# Mutating a nanobody against a bacterial YgjP-like metallopeptidase domain protein

The target, a bacterial YgjP-like metallopeptidase domain-containing protein: MLNAVTKKSIAYWDDADDLRWAVRHWASKINVNLAEIHLRLMTQKWASISTRGRLTLNTELLEVPRHLGEYVIVHELVHLLVPNHGKVFKSFMSAYMPDWEVCDDALKDYVAIAR

The starting nanobody, numbered sequentially along its chain: QVQLVESGGGSVQAGGSLRLSCAASGNTFSTVAFGWFRQAPGKEREGVAALLSRAGITYYADSVKGRFTVSLDNAKNTVYLQMNSLKPEDTALYYCAAGERVRFGLYLPEEAYDYWGQGTQVTVSA

A model of the two together, with the target as the first chain:
């Protein structure tokens, strides 16, 4: 029997604007400034962020559960605070999203890695 | 687990139109993409069009862009391929396919798809 914490309803994104709202929500919570938010089709990754705060999200995130897309958003935004994936990065991720490692593993099930 | 049944094939003269239907049934909530493929006699099966089930993004082979339109009716779990300005080279057996994984834009290759229909014949005469 799954406990209530792990039984979050599987919810998806309503549309691209839903993604943009989630980005702004998380940027506020993490206290970082974004210069731009772009959605586009990307061929090899879910997202990218520049040091100046230009966030690009793969529109295909609309095809994954909302919580996994939020993980991608939080992951990119934390890079504005910490550029590498060391201990400090992991500490920020754990503070904002305690289940982030579970999300990272689960996201692999939603993509077939192909050339 | 997902069953796909194509219909709407037939014979038409060049310049004409046909609409293919693909009724999807079974456990379709995990479907990421629907694709249309075709195989002409003596040729390999090729991707023609694809549609992402939630985002609604579409992909087309260059040979059909502007003439074919893929769409999805969520209420009926049915994917359509509207084929306009048909040419004799569009003659083929057309297959519907469904895939369950994100492929980062690579939705015309057959490898993107896990389930296949039996096909419906389209014949375009000069």
């Amino acid at each position: 029997m799954l406990n209530a914490v792990t039984k979050k309803s599987i919810a998806y994104w309503d549309d691209a604007d839903d993604l943009r709202w989630a980005v702004r929500h998380w940027a506020s919570k993490i206290n970082v400034n974004l210069a731009e938010i772009h959605l586009r089709l990307m061929t090899q990754k879910w997202a990218s962020i520049s040091t100046r705060g230009r966030l690009t999200l793969n529109t295909e995130l609309l095809e994954v559960p909302r919580h996994l897309g939020e993980y991608v958003i939080v992951h990119e935004l934390v890079h504005l605070l910490v550029p590498n994936h060391g201990k400090v990065f992991k500490s920020f991720m754990s503070a904002y999203m305690p289940d982030w490692e579970v999300c990272d593993d689960a996201l692999k099930d939603y993509v077939a890695i192909a050339r | 687990q997902v069953q796909l049944v194509e219909s709407g094939g037939g014979s038409v003269q060049a310049g004409g139109s046909l609409r293919l239907s693909c009724a999807a049934s079974g456990n379709t909530f995990s479907t990421v993409a629907f694709g249309w493929f075709r195989q002409a006699p003596g040729k390999e099966r090729e991707g023609v069009a694809a549609l992402l089930s939630r985002a609604g993004i579409t992909y087309y082979a260059d040979s059909v862009k502007g003439r074919f339109t893929v769409s999805l009716d969520n209420a009926k779990n049915t994917v359509y391929l509207q084929m306009n300005s048909l040419k004799p080279e569009d003659t083929a057996l057309y297959y519907c396919a469904a895939g369950e994984r994100v492929r980062f834009g690579l939705y015309l290759p057959e490898e993107a798809y896990d389930y296949w229909g039996q096909g419906t014949q389209v014949t375009v005469s000069a």

Every structure and effect reported here came from a computational prediction, not a measurement.

## F104T

Under F104T, predicted affinity for the target fell sharply. In the nanobody's CDR3 loop, Phe104 had rested against the target's Thr43, Gln44, Lys45, Trp46 and Val111, while its backbone hydrogen-bonded to the target's Glu60. The threonine variant had no reliable bound structure. Such a short side chain probably could not cover the surface that the ring had, and the starting design remained the best so far.

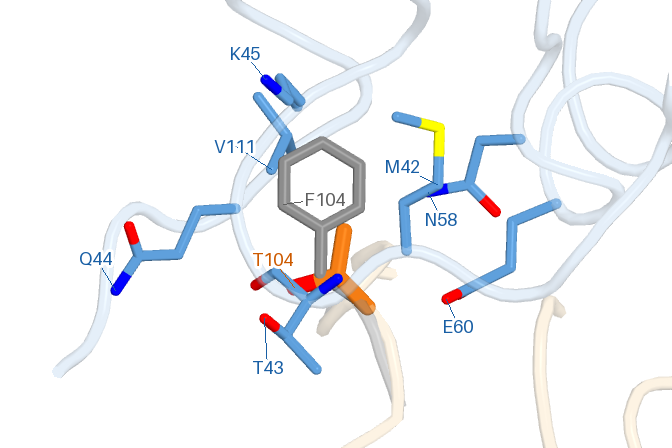
F104T overlaid on the earlier pose near the target's Thr43, Gln44, Lys45 and Val111, with the old side chain gray, the new one orange and target residues blue. In every panel, a dashed line is a polar contact in that particular model; the text follows the consensus of the predictions, so the two can differ.

## Y107R

Once Y107R was made, the modelled interaction was badly undermined. Tyr107, also in CDR3, had both lain against the target's Glu60 and hydrogen-bonded to it. Arginine might seem a natural partner for glutamate, yet the variant could not be placed with confidence. A rigid ring holding a hydroxyl in position may have mattered more than opposite charge.

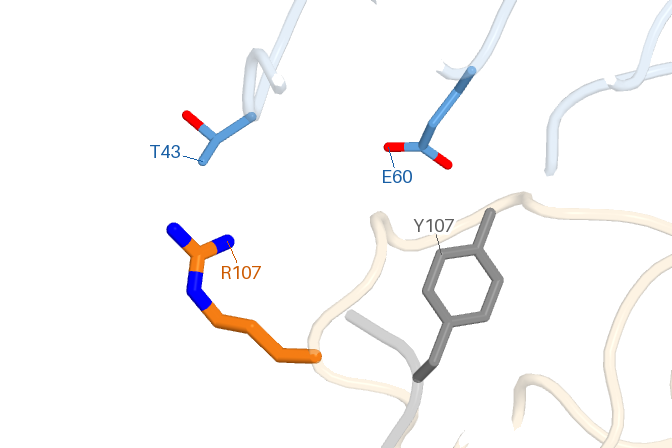
Y107R overlaid on the earlier pose, with the target's Thr43 and Glu60.

## R54L

With R54L, the nanobody's predicted hold loosened drastically, leaving no dependable pose. Arg54 in CDR2 had leaned on the target's Tyr12 and Glu63 and made a backbone hydrogen bond to Glu63. Leucine keeps the backbone, so the likelier loss was arginine's reach, or its positive charge beside an acidic residue.

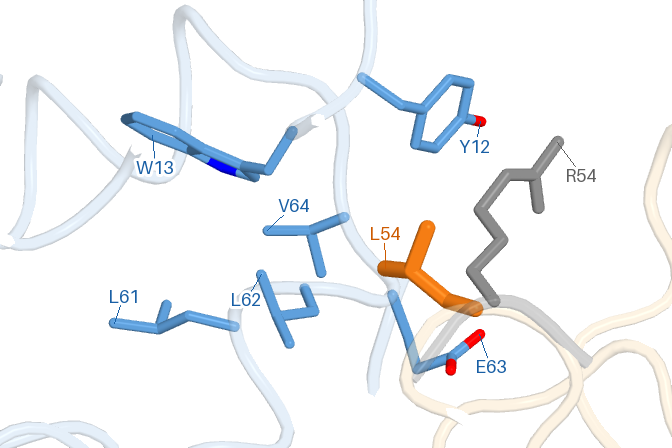
R54L overlaid on the earlier pose, near the target's Tyr12, Leu62 and Glu63.

## L52Y

Giving the nanobody L52Y resulted in a large loss of predicted binding. Leu52 in CDR2 had sat against the target's Glu60 and Glu63, both in a helical stretch. No convincing complex emerged with tyrosine, whose longer, stiffer side chain may have crowded that helix.

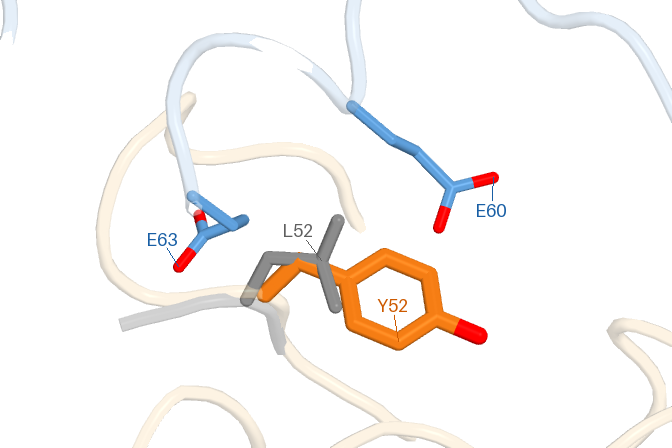
L52Y overlaid on the earlier pose, beside the target's Glu60 and Glu63.

## G105I

For G105I, the computed binding verdict was strongly unfavorable. The backbone of CDR3's Gly105 had hydrogen-bonded to the target's Glu60, and with isoleucine the binding mode became uncertain. A bulky side chain that branches close to the backbone plausibly disturbed the loop's shape or blocked its approach.

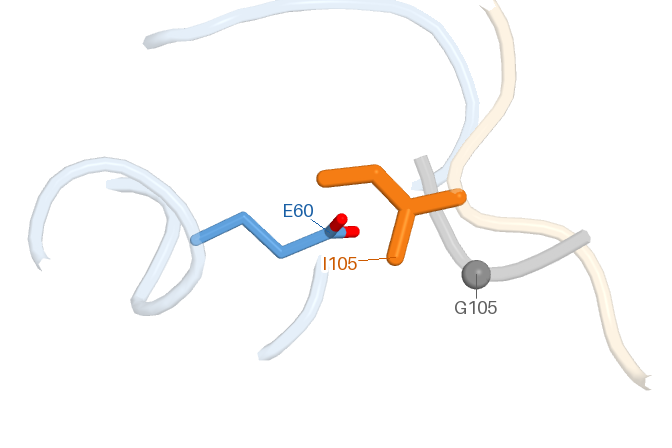
G105I overlaid on the earlier pose, next to the target's Glu60.

## V32N

Under V32N, expected affinity dropped steeply. Val32 in CDR1 had nestled against the target's Glu63. Asparagine is similar in size and could in principle hydrogen-bond to glutamate, but it gave no trustworthy pose. Valine's compact, nonpolar shape may have fitted better here, though its modest contact did not fully explain so large a drop.

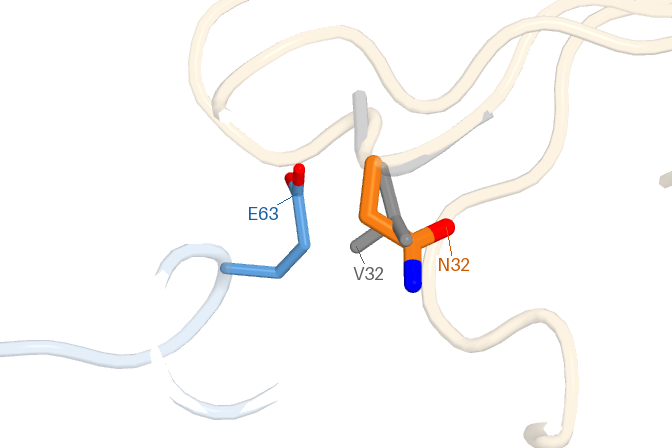
V32N overlaid on the earlier pose, next to the target's Glu63.

## S53H + R54Y + F104M

Once S53H + R54Y + F104M were made, the predicted interaction was severely weakened, with no credible placement on the target. The nanobody's Ser53 had only grazed the target's Glu63, but Arg54 and Phe104 had anchored CDR2 and CDR3, respectively. Both loops changed together, so no single mutation could be blamed.

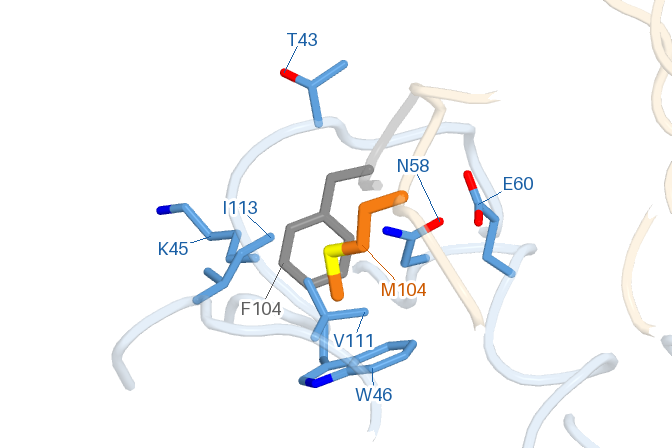
F104M from this variant, near the target's Thr43, Lys45, Trp46 and Val111.

## F104S

With F104S, the modelled grip on the target became far looser, and the pose was unreliable. Serine offers even less surface than threonine to the target's Thr43–Trp46 loop and Val111. Together, the two results suggested that a small polar group could not stand in for the nanobody's phenyl ring.

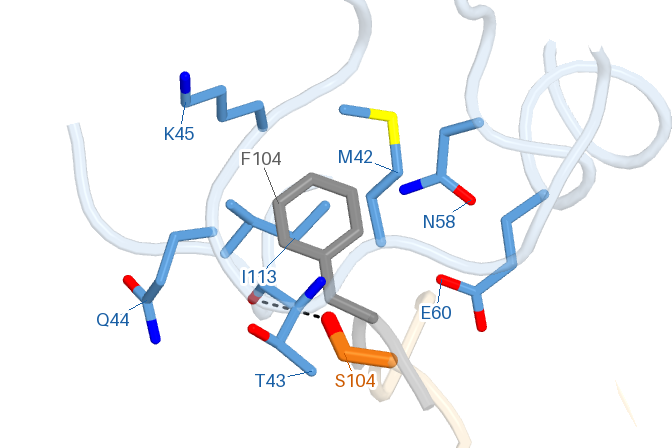
F104S, with the target's Thr43, Gln44, Lys45 and Glu60.

## F104W

Taking on F104W improved the nanobody's predicted binding. Tryptophan retained the packing against the target's Gln44, Lys45, Trp46 and Val111, along with the backbone bond to Glu60. Contact with the target's Thr43 lapsed, as did packing between the nanobody's Leu52 and the target's Glu60.

The broader aromatic ring may have covered the site more fully, although the contacts alone did not account for the gain. This variant became the best design so far.

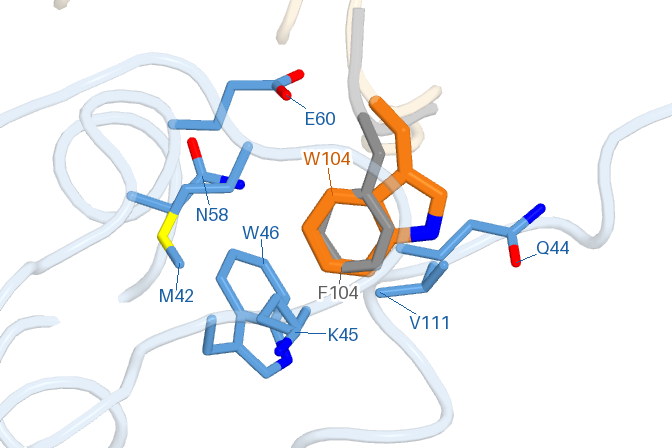
F104W, with the target's Gln44, Lys45, Trp46 and Val111.

## L106R

Looking at L106R, the predicted effect on binding was favorable. Neither leucine nor arginine at this CDR3 position touched the target consistently, so direct contacts offered no explanation. An indirect effect on the loop's shape or charge was possible. The best design so far now carried F104W + L106R.

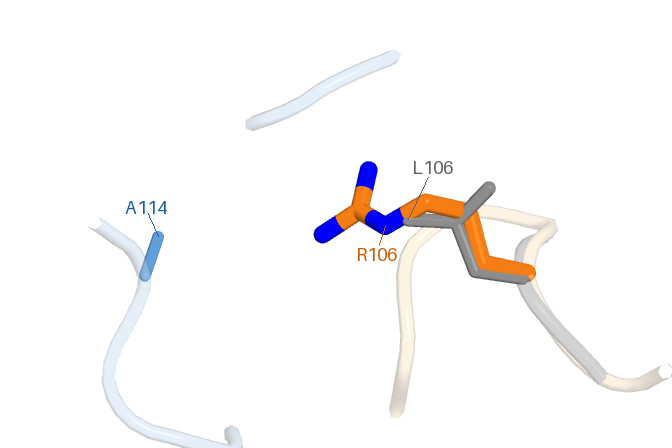
L106R, with the target's Ala114.

## L52R + A55V + I57L

Under L52R + A55V + I57L, computed affinity fell far below that of the best design so far, and no clear pose survived. In CDR2, Leu52 had by then only brushed the target's Glu60 and Glu63. Ala55 had met the target's Leu62 and made a backbone hydrogen bond to Glu63, while Ile57 had rested on the target's Leu41 and Thr59. Extra bulk at positions 52 and 55 might have pushed the loop away, but the mutations were not tested separately.

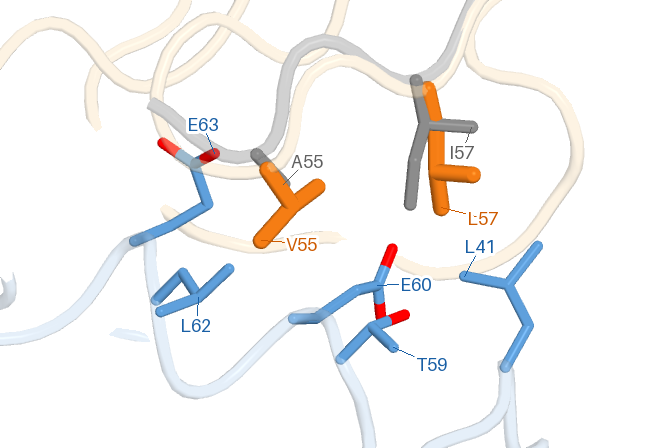
A55V and I57L overlaid on the earlier pose, near the target's Leu41, Thr59, Leu62 and Glu63.

## V32P + G105R + Y107L

Once V32P + G105R + Y107L were in place, the expected interaction was deeply undermined, and the complex could not be modelled with confidence. The nanobody's Val32 had touched the target's Glu63, while Gly105 and Tyr107 had hydrogen-bonded to its Glu60. Proline constrains a backbone, arginine needs far more room than glycine, and leucine has no hydroxyl. Any of these could have contributed.

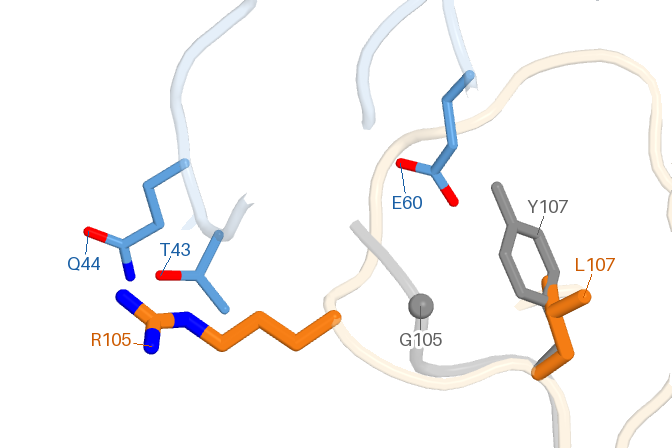
G105R and Y107L overlaid on the earlier pose, with the target's Thr43, Gln44 and Glu60.

## I57S + Y59F + W104F

With I57S + Y59F + W104F, the nanobody's predicted hold tightened. In CDR2, Ser57 gave up isoleucine's packing on the target's Leu41 and only skimmed its Thr59. Phe59, however, settled against that Leu41, which tyrosine had scarcely reached. Removing a hydroxyl plausibly suited this nonpolar partner.

In CDR3, Trp104 had by this stage also been touching the target's Thr43 and Asn58. The restored phenylalanine lost Asn58, kept the rest and added the target's Ile113. No mutation could be credited alone, and all three were carried forward with L106R as the best design so far.

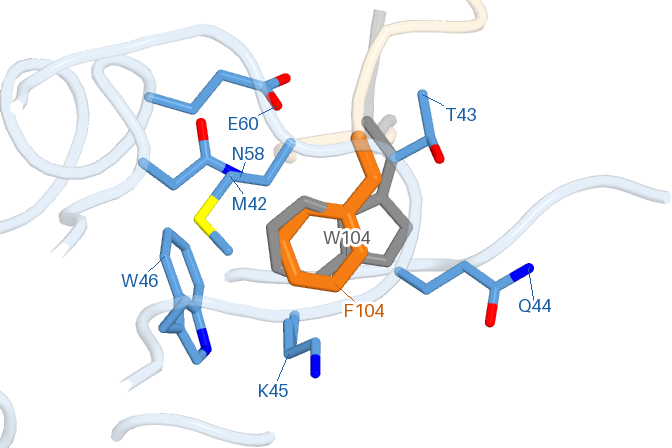
W104F from this variant, with the target's Thr43, Gln44, Lys45, Trp46 and Asn58.

## G105S

Adding G105S left predicted binding about the same. Serine preserved the backbone bond to the target's Glu60 and added a hydrogen bond to the backbone of its Met42, while the nanobody's Ser57 gained contact with the target's Leu41. The position apparently had room for a small side chain, but the extra contacts brought no clear benefit, so Gly105 stayed.

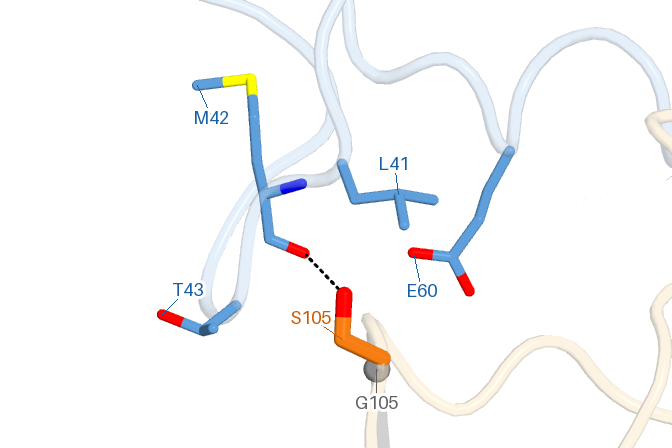
G105S, with the target's Leu41, Met42, Thr43 and Glu60.

## Y107E

For Y107E, the modelled binding verdict was heavily unfavorable, and the pose became doubtful. The mutation replaced the ring and hydroxyl that had engaged the target's Glu60 with a like charge. Repulsion may have contributed, but arginine had also fared poorly here, which pointed to the loss of tyrosine itself as the shared cause.

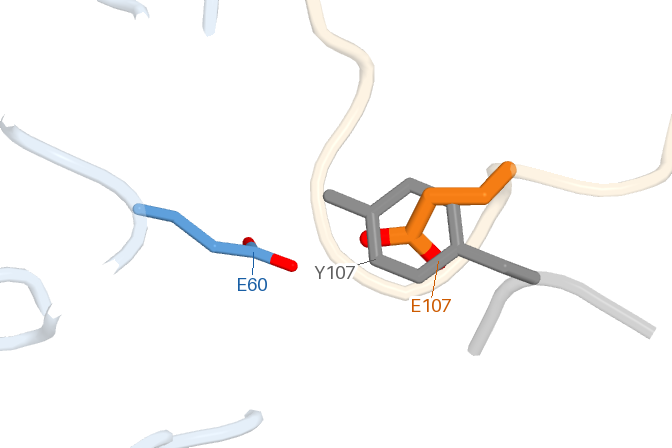
Y107E, beside the target's Glu60.

## F104M

Under F104M alone, predicted affinity went down markedly. Methionine still lay along the target's Thr43–Trp46 loop and kept the backbone bond to Glu60, but it no longer reached the target's Val111 or Ile113. The nanobody's Phe59 also lost the target's Leu41, while Leu52 gained packing on the two target glutamates, Glu60 and Glu63. Being hydrophobic seemed insufficient at position 104: a broad ring was probably needed to bridge both target loops.

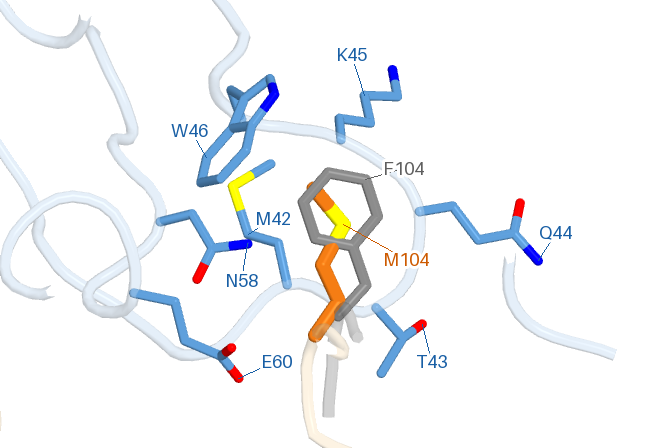
F104M, with the target's Thr43, Gln44, Lys45, Trp46 and Glu60.

## V32L + R103N + F104L

Once V32L + R103N + F104L were made, the computed interaction was much weaker. The nanobody's Leu32 still met the target's Glu63, and Asn103 kept arginine's contact with the target's Ala112 while adding Ile113. Leu104 retained the target's Gln44, Lys45, Trp46 and Glu60 and gained a backbone-to-backbone bond with Gln44, but lost Thr43, Val111 and Ile113.

Elsewhere, the nanobody's Leu52 and Glu111 picked up the target's Glu60 and Ile113, respectively, while Ser53 lost a hydrogen bond to the target's Glu63. Leucine's shortened reach echoed methionine's, though this variant could not isolate its effect.

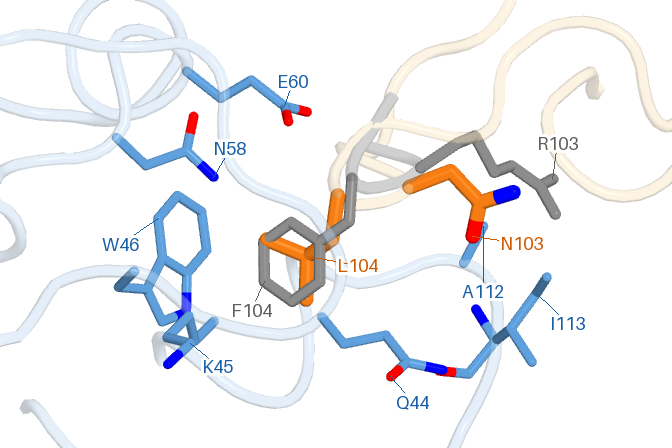
F104L and R103N, near the target's Gln44, Lys45, Trp46, Ala112 and Ile113.

## The resulting design

The best design overall carried I57S + Y59F + L106R, with position 104 back to phenylalanine. It had a confidently modelled interface and was predicted to bind far better than the starting nanobody.

Its sequence: QVQLVESGGGSVQAGGSLRLSCAASGNTFSTVAFGWFRQAPGKEREGVAALLSRAGSTFYADSVKGRFTVSLDNAKNTVYLQMNSLKPEDTALYYCAAGERVRFGRYLPEEAYDYWGQGTQVTVSA

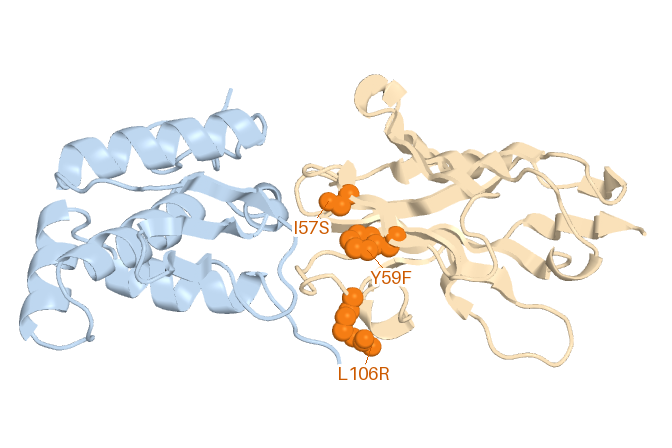
The whole final complex, with the target pale blue, the nanobody pale orange and side chains that differ from the start as orange spheres.

## What this target wants from a binder

In CDR3, the predictions favored an aromatic ring at position 104, phenylalanine or tryptophan, reaching from the target's Thr43–Trp46 loop to its Val111. They also favored engaging the target's Glu60 with Tyr107 and the backbones of residues 104 and 105, with glycine or serine at 105. The nanobody's Val102, never mutated, packed against the target's Trp46 and paired backbones with its Tyr110 and Ala112, flanked by the nanobody's Arg101 and Arg103. Arginine was preferred to leucine at 106, for reasons that remained unclear.

Around the target's Glu63, the favored arrangement kept the nanobody's Val32, Leu52, Ser53, Arg54 and Ala55, with Arg54 extending to the target's Tyr12. The nanobody's Phe59 covered the target's Leu41, although its benefit was seen only as part of a combination with Ser57 and Phe104.

The predictions argued against nonaromatic residues at 104, bulk at 52 or 105, asparagine at 32, and replacing Arg54 or Tyr107. Even at the target's acidic Glu60, they favored a well-placed ring and hydroxyl over a simple opposite charge.